User: The target is a transposase-associated domain-containing protein from Brassica.

Target sequence: MSSGVYYRSWMDKPHLDPNTNLLTEEYVQGIGKFMRLVQQQPDAKSGMLRCPCSTCNNNKVIKEFDVWTHLYMKGFSRNYKVWYLHGEISF

Starting nanobody, numbered sequentially: EVQLVESGGGLVQPGGSLTLSCAASGFTFSNYMFAWYRQAPGKKRELVAYIITKRLSLYMKSVKGRFTISRDNAKNSVYLQMNSLRAEDTAVYYCAARNFRDDKTYWGQGTLVTVSS

Folding the sequences together gives this model.
Amino acid sequence: MSSGVYYRSWMDKPHLDPNTNLLTEEYVQGIGKFMRLVQQQPDAKSGMLRCPCSTCNNNKVIKEFDVWTHLYMKGFSRNYKVWYLHGEISF
Amino acid sequence: EVQLVESGGGLVQPGGSLTLSCAASGFTFSNYMFAWYRQAPGKKRELVAYIITKRLSLYMKSVKGRFTISRDNAKNSVYLQMNSLRAEDTAVYYCAARNFRDDKTYWGQGTLVTVSS
Repeated sequence: MSSGVYYRSWMDKPHLDPNTNLLTEEYVQGIGKFMRLVQQQPDAKSGMLRCPCSTCNNNKVIKEFDVWTHLYMKGFSRNYKVWYLHGEISF
Repeated sequence: EVQLVESGGGLVQPGGSLTLSCAASGFTFSNYMFAWYRQAPGKKRELVAYIITKRLSLYMKSVKGRFTISRDNAKNSVYLQMNSLRAEDTAVYYCAARNFRDDKTYWGQGTLVTVSS
């Protein structure tokens, strides 16, 4: 039957490993994919982006490294699986 | 106490190569992400590359394919291999470290790279 894998299913899982309190490997790779999308955008050289963490909810523009900290602490905003505010085109 | 010490800068001809090193101490190395920044005279400090895990690194477009960032957790060291150097790569290069859990960035003293004929 289904493997339980679906579009960006990693975003629905806990982002931290409870034993190490570090980002899970899957979540780290997911954030990496997000950041590579951001780097491909025409305005990427600013070093700033909308923060998609669950607290900022795409409403604050902050430095890329601060987004890593926010995502580490808080994870992605709920239901933000198609990254359209960051230039992704998907269905 | 967090300490970062850069080395490996110097004078190199266009098309040449250099390896920058950053020795880190005073913290659990695996809890940190690392970056190289550079600052040319009269310009803002800019991110060059950063590394999250041994297998996850990201680069500015201008250096992608020419520079490689790496980390050696056993030696508590971060490296920047710079190939195909150009005059516009001339800058002071800074190692930076940031704990995933806070927004404090630690900086090294910088190491000068000059690319000139």

All structures and binding effects here are predictions from scoring modelled interfaces, not measurements.

What does R98S do in the binder's CDR3?

Model: R98 lies against target F65, forms a salt bridge with D66 and hydrogen-bonds to T69. With serine there, the nanobody is predicted to bind far more weakly, so the starting design remains the baseline. The variant has no reliable pose from which to read new contacts. Serine probably lacks both the reach to cover F65 and the charge to pair with D66.

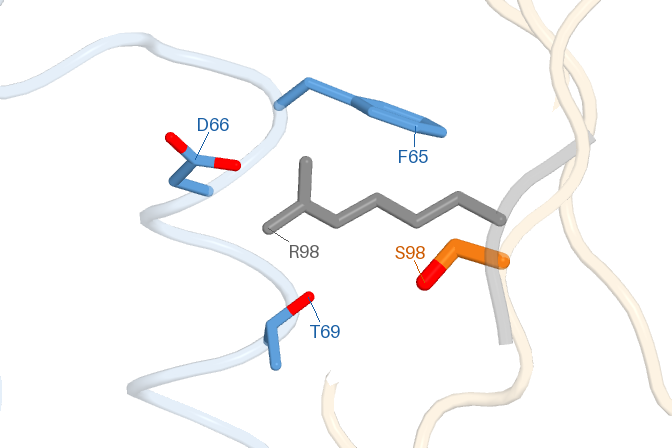
R98S beside target F65, D66 and T69, with the old side chain in gray, the new one in orange and target residues in blue. The close-ups each come from a single predicted structure, whose polar contacts are dashed; the description keeps to bonds found in a majority of the models.

User: What about a larger residue there, R98Y?

Model: This replaces the same arginine contacts with target F65, D66 and T69. The variant scores far below the baseline and cannot be placed with confidence. A ring could in principle pack against F65, but tyrosine is neutral, which suggests that bulk alone cannot stand in for the salt bridge.

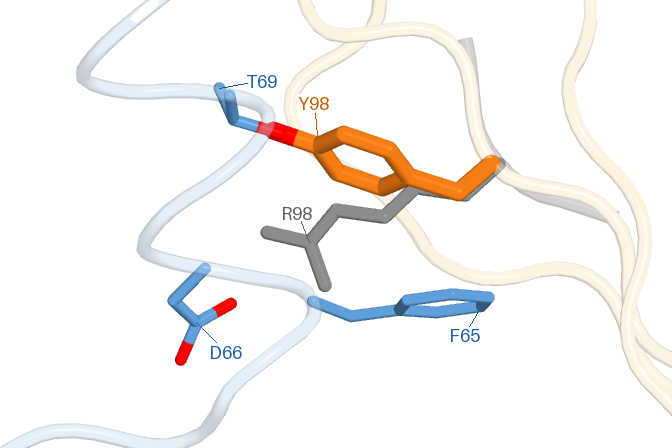
R98Y laid onto the earlier design's pose, with target F65, D66 and T69.

User: How do I52V and D103E fare together?

Model: Binder I52, in CDR2, rests on target W68, while D103, in CDR3, only grazes target D66 and T69. The pair is predicted to bind more tightly and becomes the baseline. V52 keeps the W68 contact, and E103 brushes target T69 and H70. The smaller valine may fit more easily, or the longer glutamate may reach a more suitable spot, but neither substitution can be credited alone.

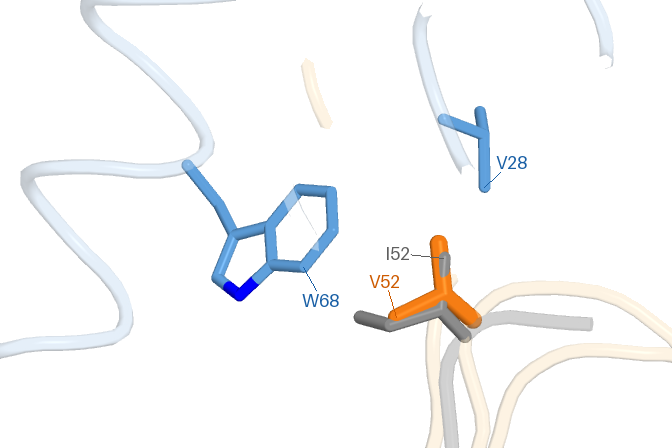
I52V with target V28 and W68.

User: And if that glutamate changes, in E103S?

Model: E103 has only light contact with target T69 and H70. The modelled interaction gets weaker, so glutamate stays. Serine just skims T69 and no longer reaches H70. Length or negative charge may help here, though such faint contacts make that a tentative reading.

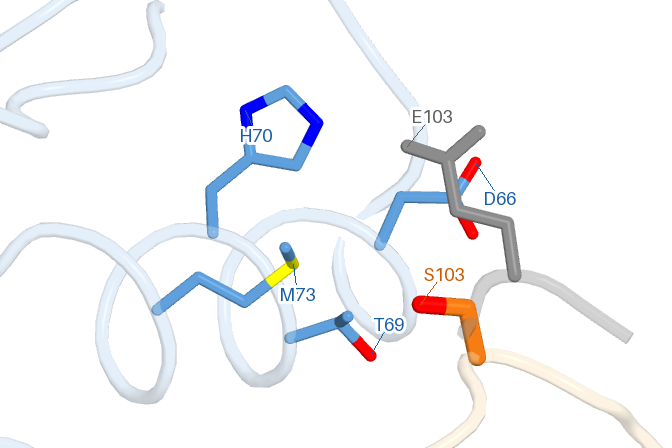
E103S among target D66, T69, H70 and M73.

User: What happens with L58R plus R101Y?

Model: In CDR2, L58 packs against target M35, R36 and Q39. In CDR3, R101 lies along target Y72 and hydrogen-bonds to it. This variant is far inferior by the score and is set aside, with no dependable pose. Arginine at 58 might be repelled by target R36, and tyrosine might not reproduce the bond to Y72, but their effects cannot be separated.

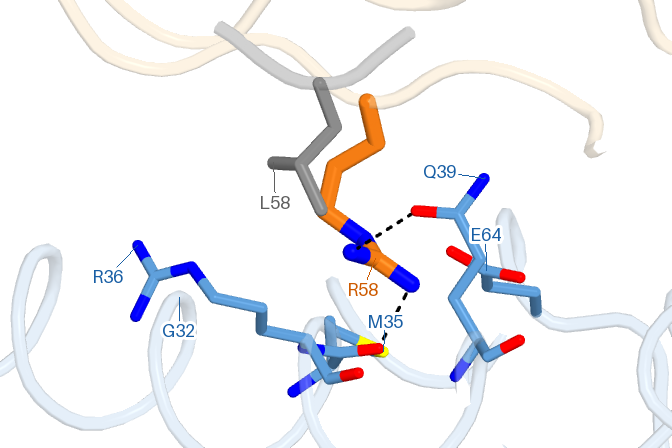
L58R with target G32, M35, R36, Q39 and E64.

User: How does a polar amide do at binder position 98, as R98N?

Model: The arginine being replaced covers target F65 and pairs with D66. Predicted binding is much worse, and R98 is retained. No trustworthy pose emerges. Asparagine can donate hydrogen bonds, but it is short and uncharged, so it probably cannot do either of the arginine's jobs.

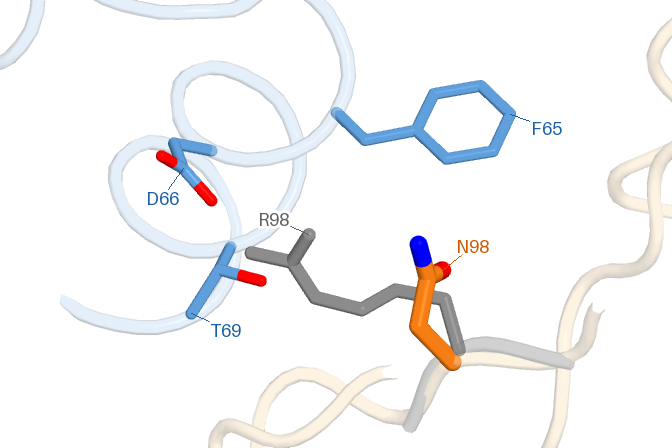
R98N superimposed on the earlier design's pose, near target F65, D66 and T69.

User: What about M33L with Y50W?

Model: Binder M33, in CDR1, touches target W68. Binder Y50, in CDR2, nestles against target E64, F65 and W68 and hydrogen-bonds to E64 and W68. The combination scores far below the baseline and is dropped. Its geometry is uncertain. Tryptophan is bulkier than tyrosine and lacks its hydroxyl, so it may disrupt this site, although the branched leucine could also contribute.

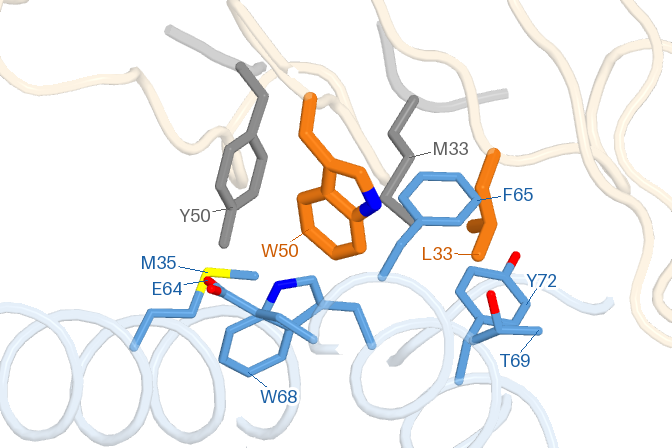
Y50W and M33L with target M35, E64, F65, W68, T69 and Y72.

User: And Y50W paired with F100N?

Model: Along with Y50's contacts to target E64, F65 and W68, this alters CDR3's F100, which packs against target L23 and Y72 and makes a backbone hydrogen bond to T69. The modelled interaction gets much weaker, leaving the baseline as it is. Again there is no clear pose. Asparagine gives up an aromatic surface, which could be costly. Y50W is common to both pairs and so is suspect, but neither isolates it.

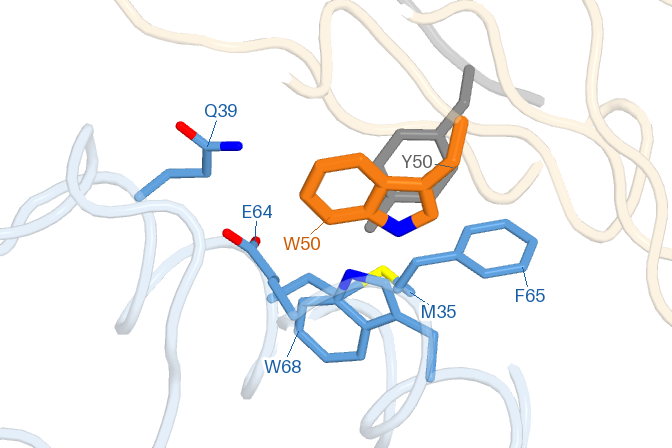
Y50W beside target M35, Q39, E64, F65 and W68.

User: What does T105D do?

Model: T105, in CDR3, makes no consistent contact with the target. The variant is superior by the score, and D105 joins the baseline. The aspartate only grazes target F65, while binder R98 stops packing against target D66 but keeps the salt bridge. These contacts do not explain the gain.

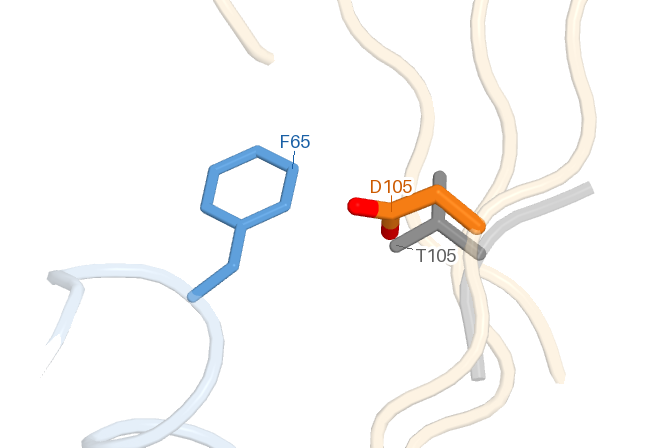
T105D next to target F65.

User: How about L56H and R98H together?

Model: L56, in CDR2, sits against target V28, G32 and W68. Binder R98 now packs against target F65, hydrogen-bonds to its backbone and pairs with D66. This variant is predicted to bind far worse and is not kept. It cannot be positioned reliably. Histidine is shorter than arginine and mostly neutral, so the loss fits the other results at 98, while the effect at 56 remains unknown.

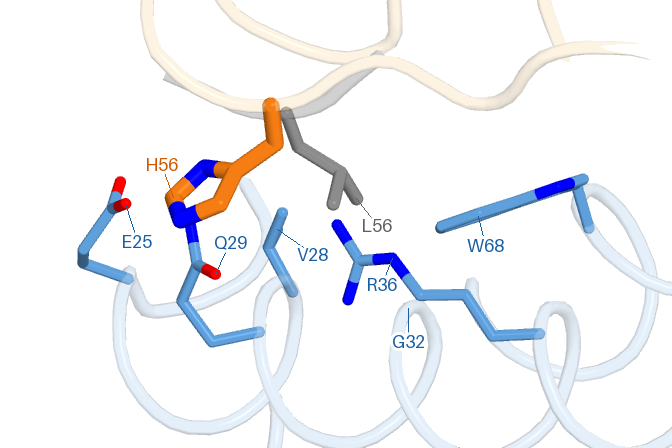
L56H laid onto the earlier design's pose, with target E25, V28, Q29, G32, R36 and W68.

User: What if both CDR2 leucines change, with L56F and L58R?

Model: They lie along one target helix, L56 at V28 and G32 and L58 at M35, R36 and Q39, with L56 also touching target W68. The result is far inferior by the score, so both leucines stay.

F56 contacts G32 and W68 but loses V28. R58 keeps M35 and Q39, hydrogen-bonds to Q39 and forms a salt bridge with target E64, but leaves R36. Elsewhere, binder F100 and R101 gain packing against target L22 and N21, while backbone-mediated hydrogen bonds disappear from binder R55, R98 and F100 to target Q29, F65 and T69, respectively. The larger side chains may shift the whole binder, at a cost the new salt bridge does not repay.

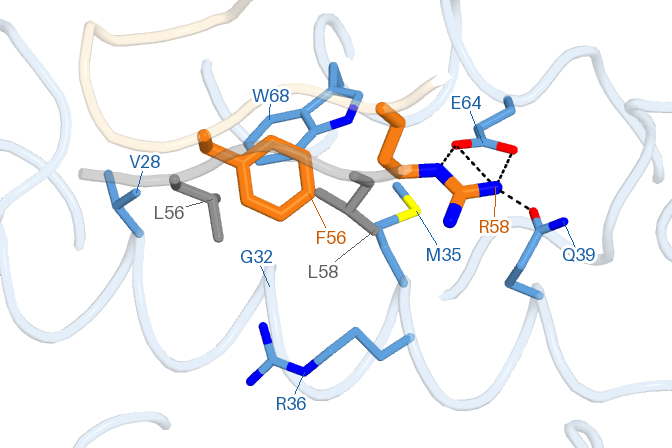
L56F and L58R with target V28, G32, M35, R36, Q39, E64 and W68.

User: And L56Q with L58H?

Model: These replace the same leucine packing, on target V28, G32 and W68 and on M35, R36 and Q39. The variant is predicted to bind more weakly, and the baseline holds. Q56 touches V28 and W68 and hydrogen-bonds to target Q29 and R36. H58 lies against G32, M35, R36 and Q39, bonding to Q39. However, binder R55, F100 and R101 lose their hydrogen bonds to target Q29, T69 and Y72. Polar groups must shed water to enter an interface, so the new bonds may bring too little to offset those losses.

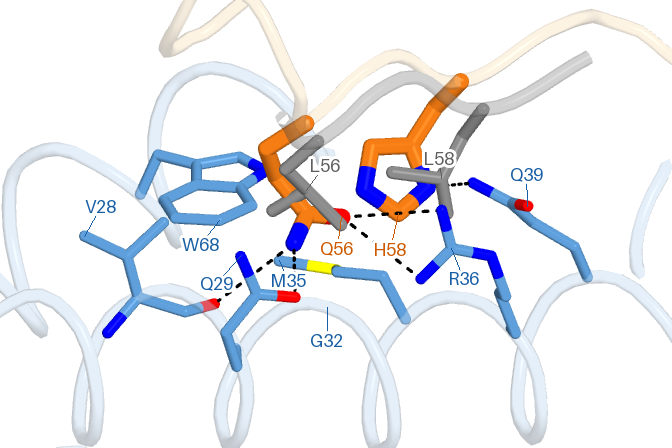
L56Q and L58H with target V28, Q29, G32, M35, R36, Q39 and W68.

User: What does a hydrophobic substitution, R98L, give?

Model: R98 engages target F65 through packing and a bond to its backbone, and D66 through charge. Leucine scores far below the baseline and is discarded, with no convincing pose. Nonpolar packing alone seems insufficient. Like serine, tyrosine and asparagine, leucine cannot offer D66 a positive group on a long chain.

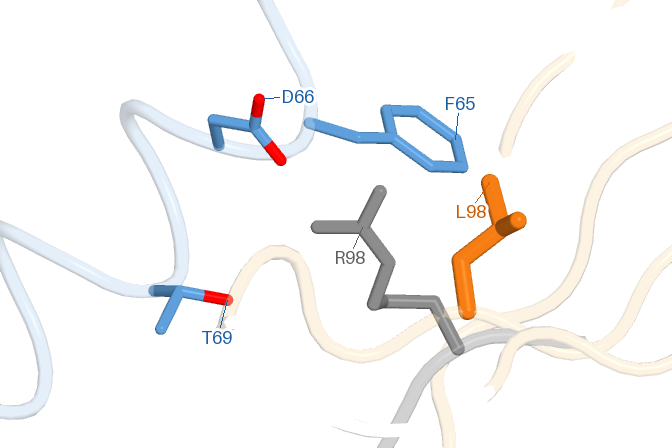
R98L overlaid on the earlier design's pose, beside target F65, D66 and T69.

User: What about L56V?

Model: L56 contacts target V28, G32 and W68. With valine, the modelled interaction gets stronger, and this becomes the baseline. V56 packs against target V28 and Q29. Nearby, binder V52 gains contact with V28, and binder T53 hydrogen-bonds to target E25. Binder R55 loses its backbone bond to Q29, and L58 its packing against target Q39. A smaller hydrophobic side chain may let CDR2 settle more comfortably against the helix.

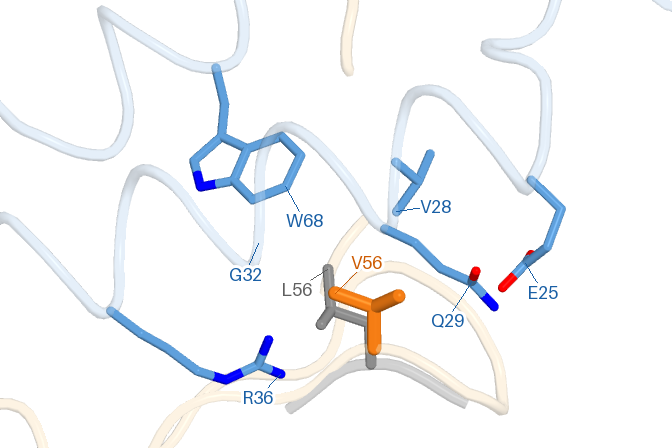
L56V among target E25, V28, Q29, G32, R36 and W68.

User: How does valine do at binder position 50, in Y50V?

Model: Y50 packs against target E64, F65 and W68, with hydrogen bonds to E64 and W68. The nanobody is predicted to bind much more weakly, so tyrosine stays. The new contacts cannot be read with confidence. Valine removes both the ring and the hydroxyl, probably leaving a gap and unpaired polar groups.

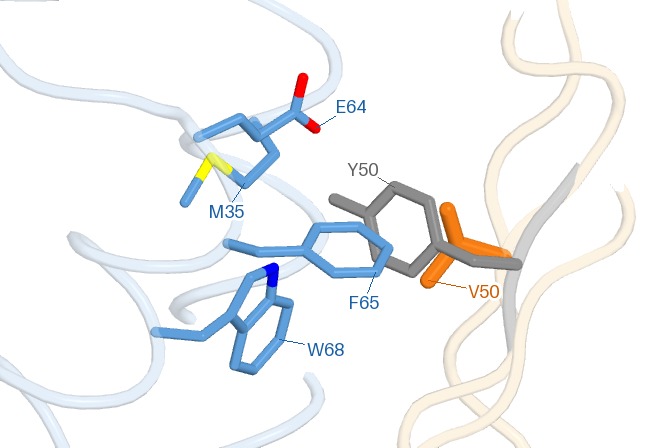
Y50V laid onto the earlier design's pose, with target M35, E64, F65 and W68.

User: What does M33F do?

Model: In the current baseline, M33 rests against target F65 and W68. The variant scores about level with it, and methionine is kept. F33 touches the same two rings, and binder F100 gains contact with target L23. Either hydrophobic side chain appears able to cover this aromatic patch.

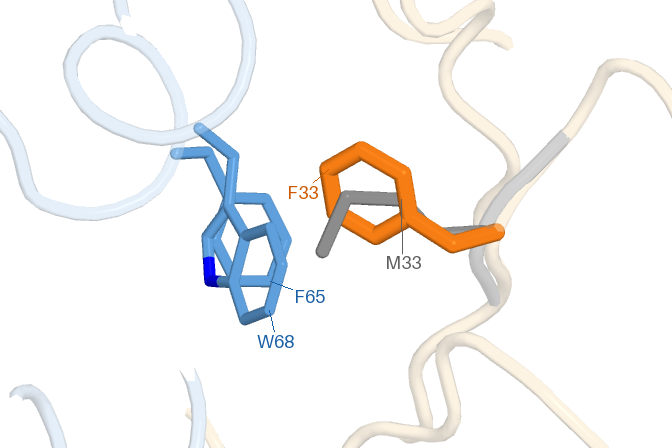
M33F with target F65 and W68.

User: And R55Y?

Model: R55, in CDR2, leans against target E25. Predicted binding is essentially unchanged, and the baseline keeps arginine. Tyrosine packs against E25 too. The salt bridge that R55 makes with E25 in the starting design is already absent from this baseline, which may be why its charge is dispensable.

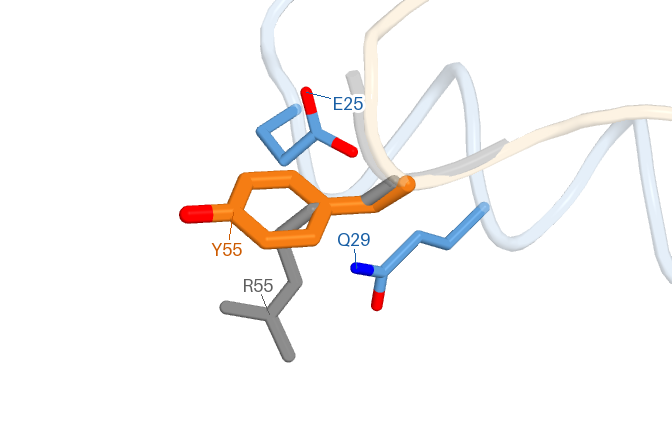
R55Y near target E25 and Q29.

User: Which design is best overall?

Model: The one carrying I52V, L56V, D103E and T105D. It is predicted to bind far more tightly than the starting design, and its interface is modelled with confidence.

Final sequence: EVQLVESGGGLVQPGGSLTLSCAASGFTFSNYMFAWYRQAPGKKRELVAYIVTKRVSLYMKSVKGRFTISRDNAKNSVYLQMNSLRAEDTAVYYCAARNFRDEKDYWGQGTLVTVSS

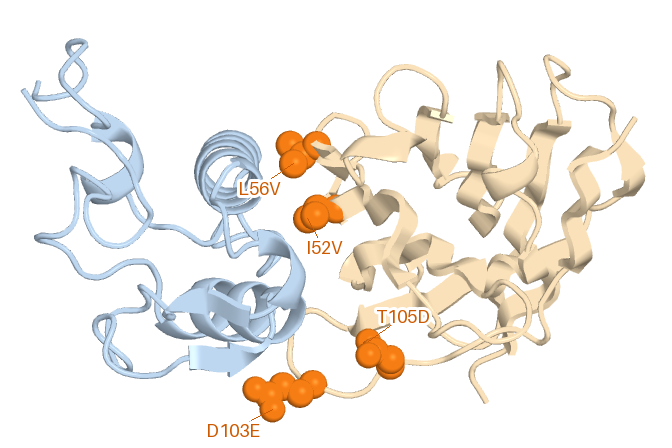
The whole final complex, with the target in pale blue, the binder in pale orange and side chains that differ from the start as orange spheres.

User: What does this target want from a binder?

Model: The predictions favor covering target F65 and W68 while pairing with the acidic residues beside them. Binder Y50 supplies a ring and hydrogen bonds to target E64 and W68, and binder R98 supplies reach and a positive charge for target D66. Methionine or phenylalanine at binder position 33 completes that patch.

Along the target helix from E25 to Q39, they favor modest hydrophobic side chains in CDR2: valine at 56, leucine at 58 and valine at 52, though only the choice at 56 is tested alone. Position 55 accepts arginine or tyrosine. In CDR3, the best design keeps F100 and R101 against target Y72, while glutamate scores above serine at 103 and aspartate above threonine at 105.

The predictions argue against replacing R98 or Y50, and against putting bulky or polar residues at 56 and 58 together, even when these add hydrogen bonds or a salt bridge.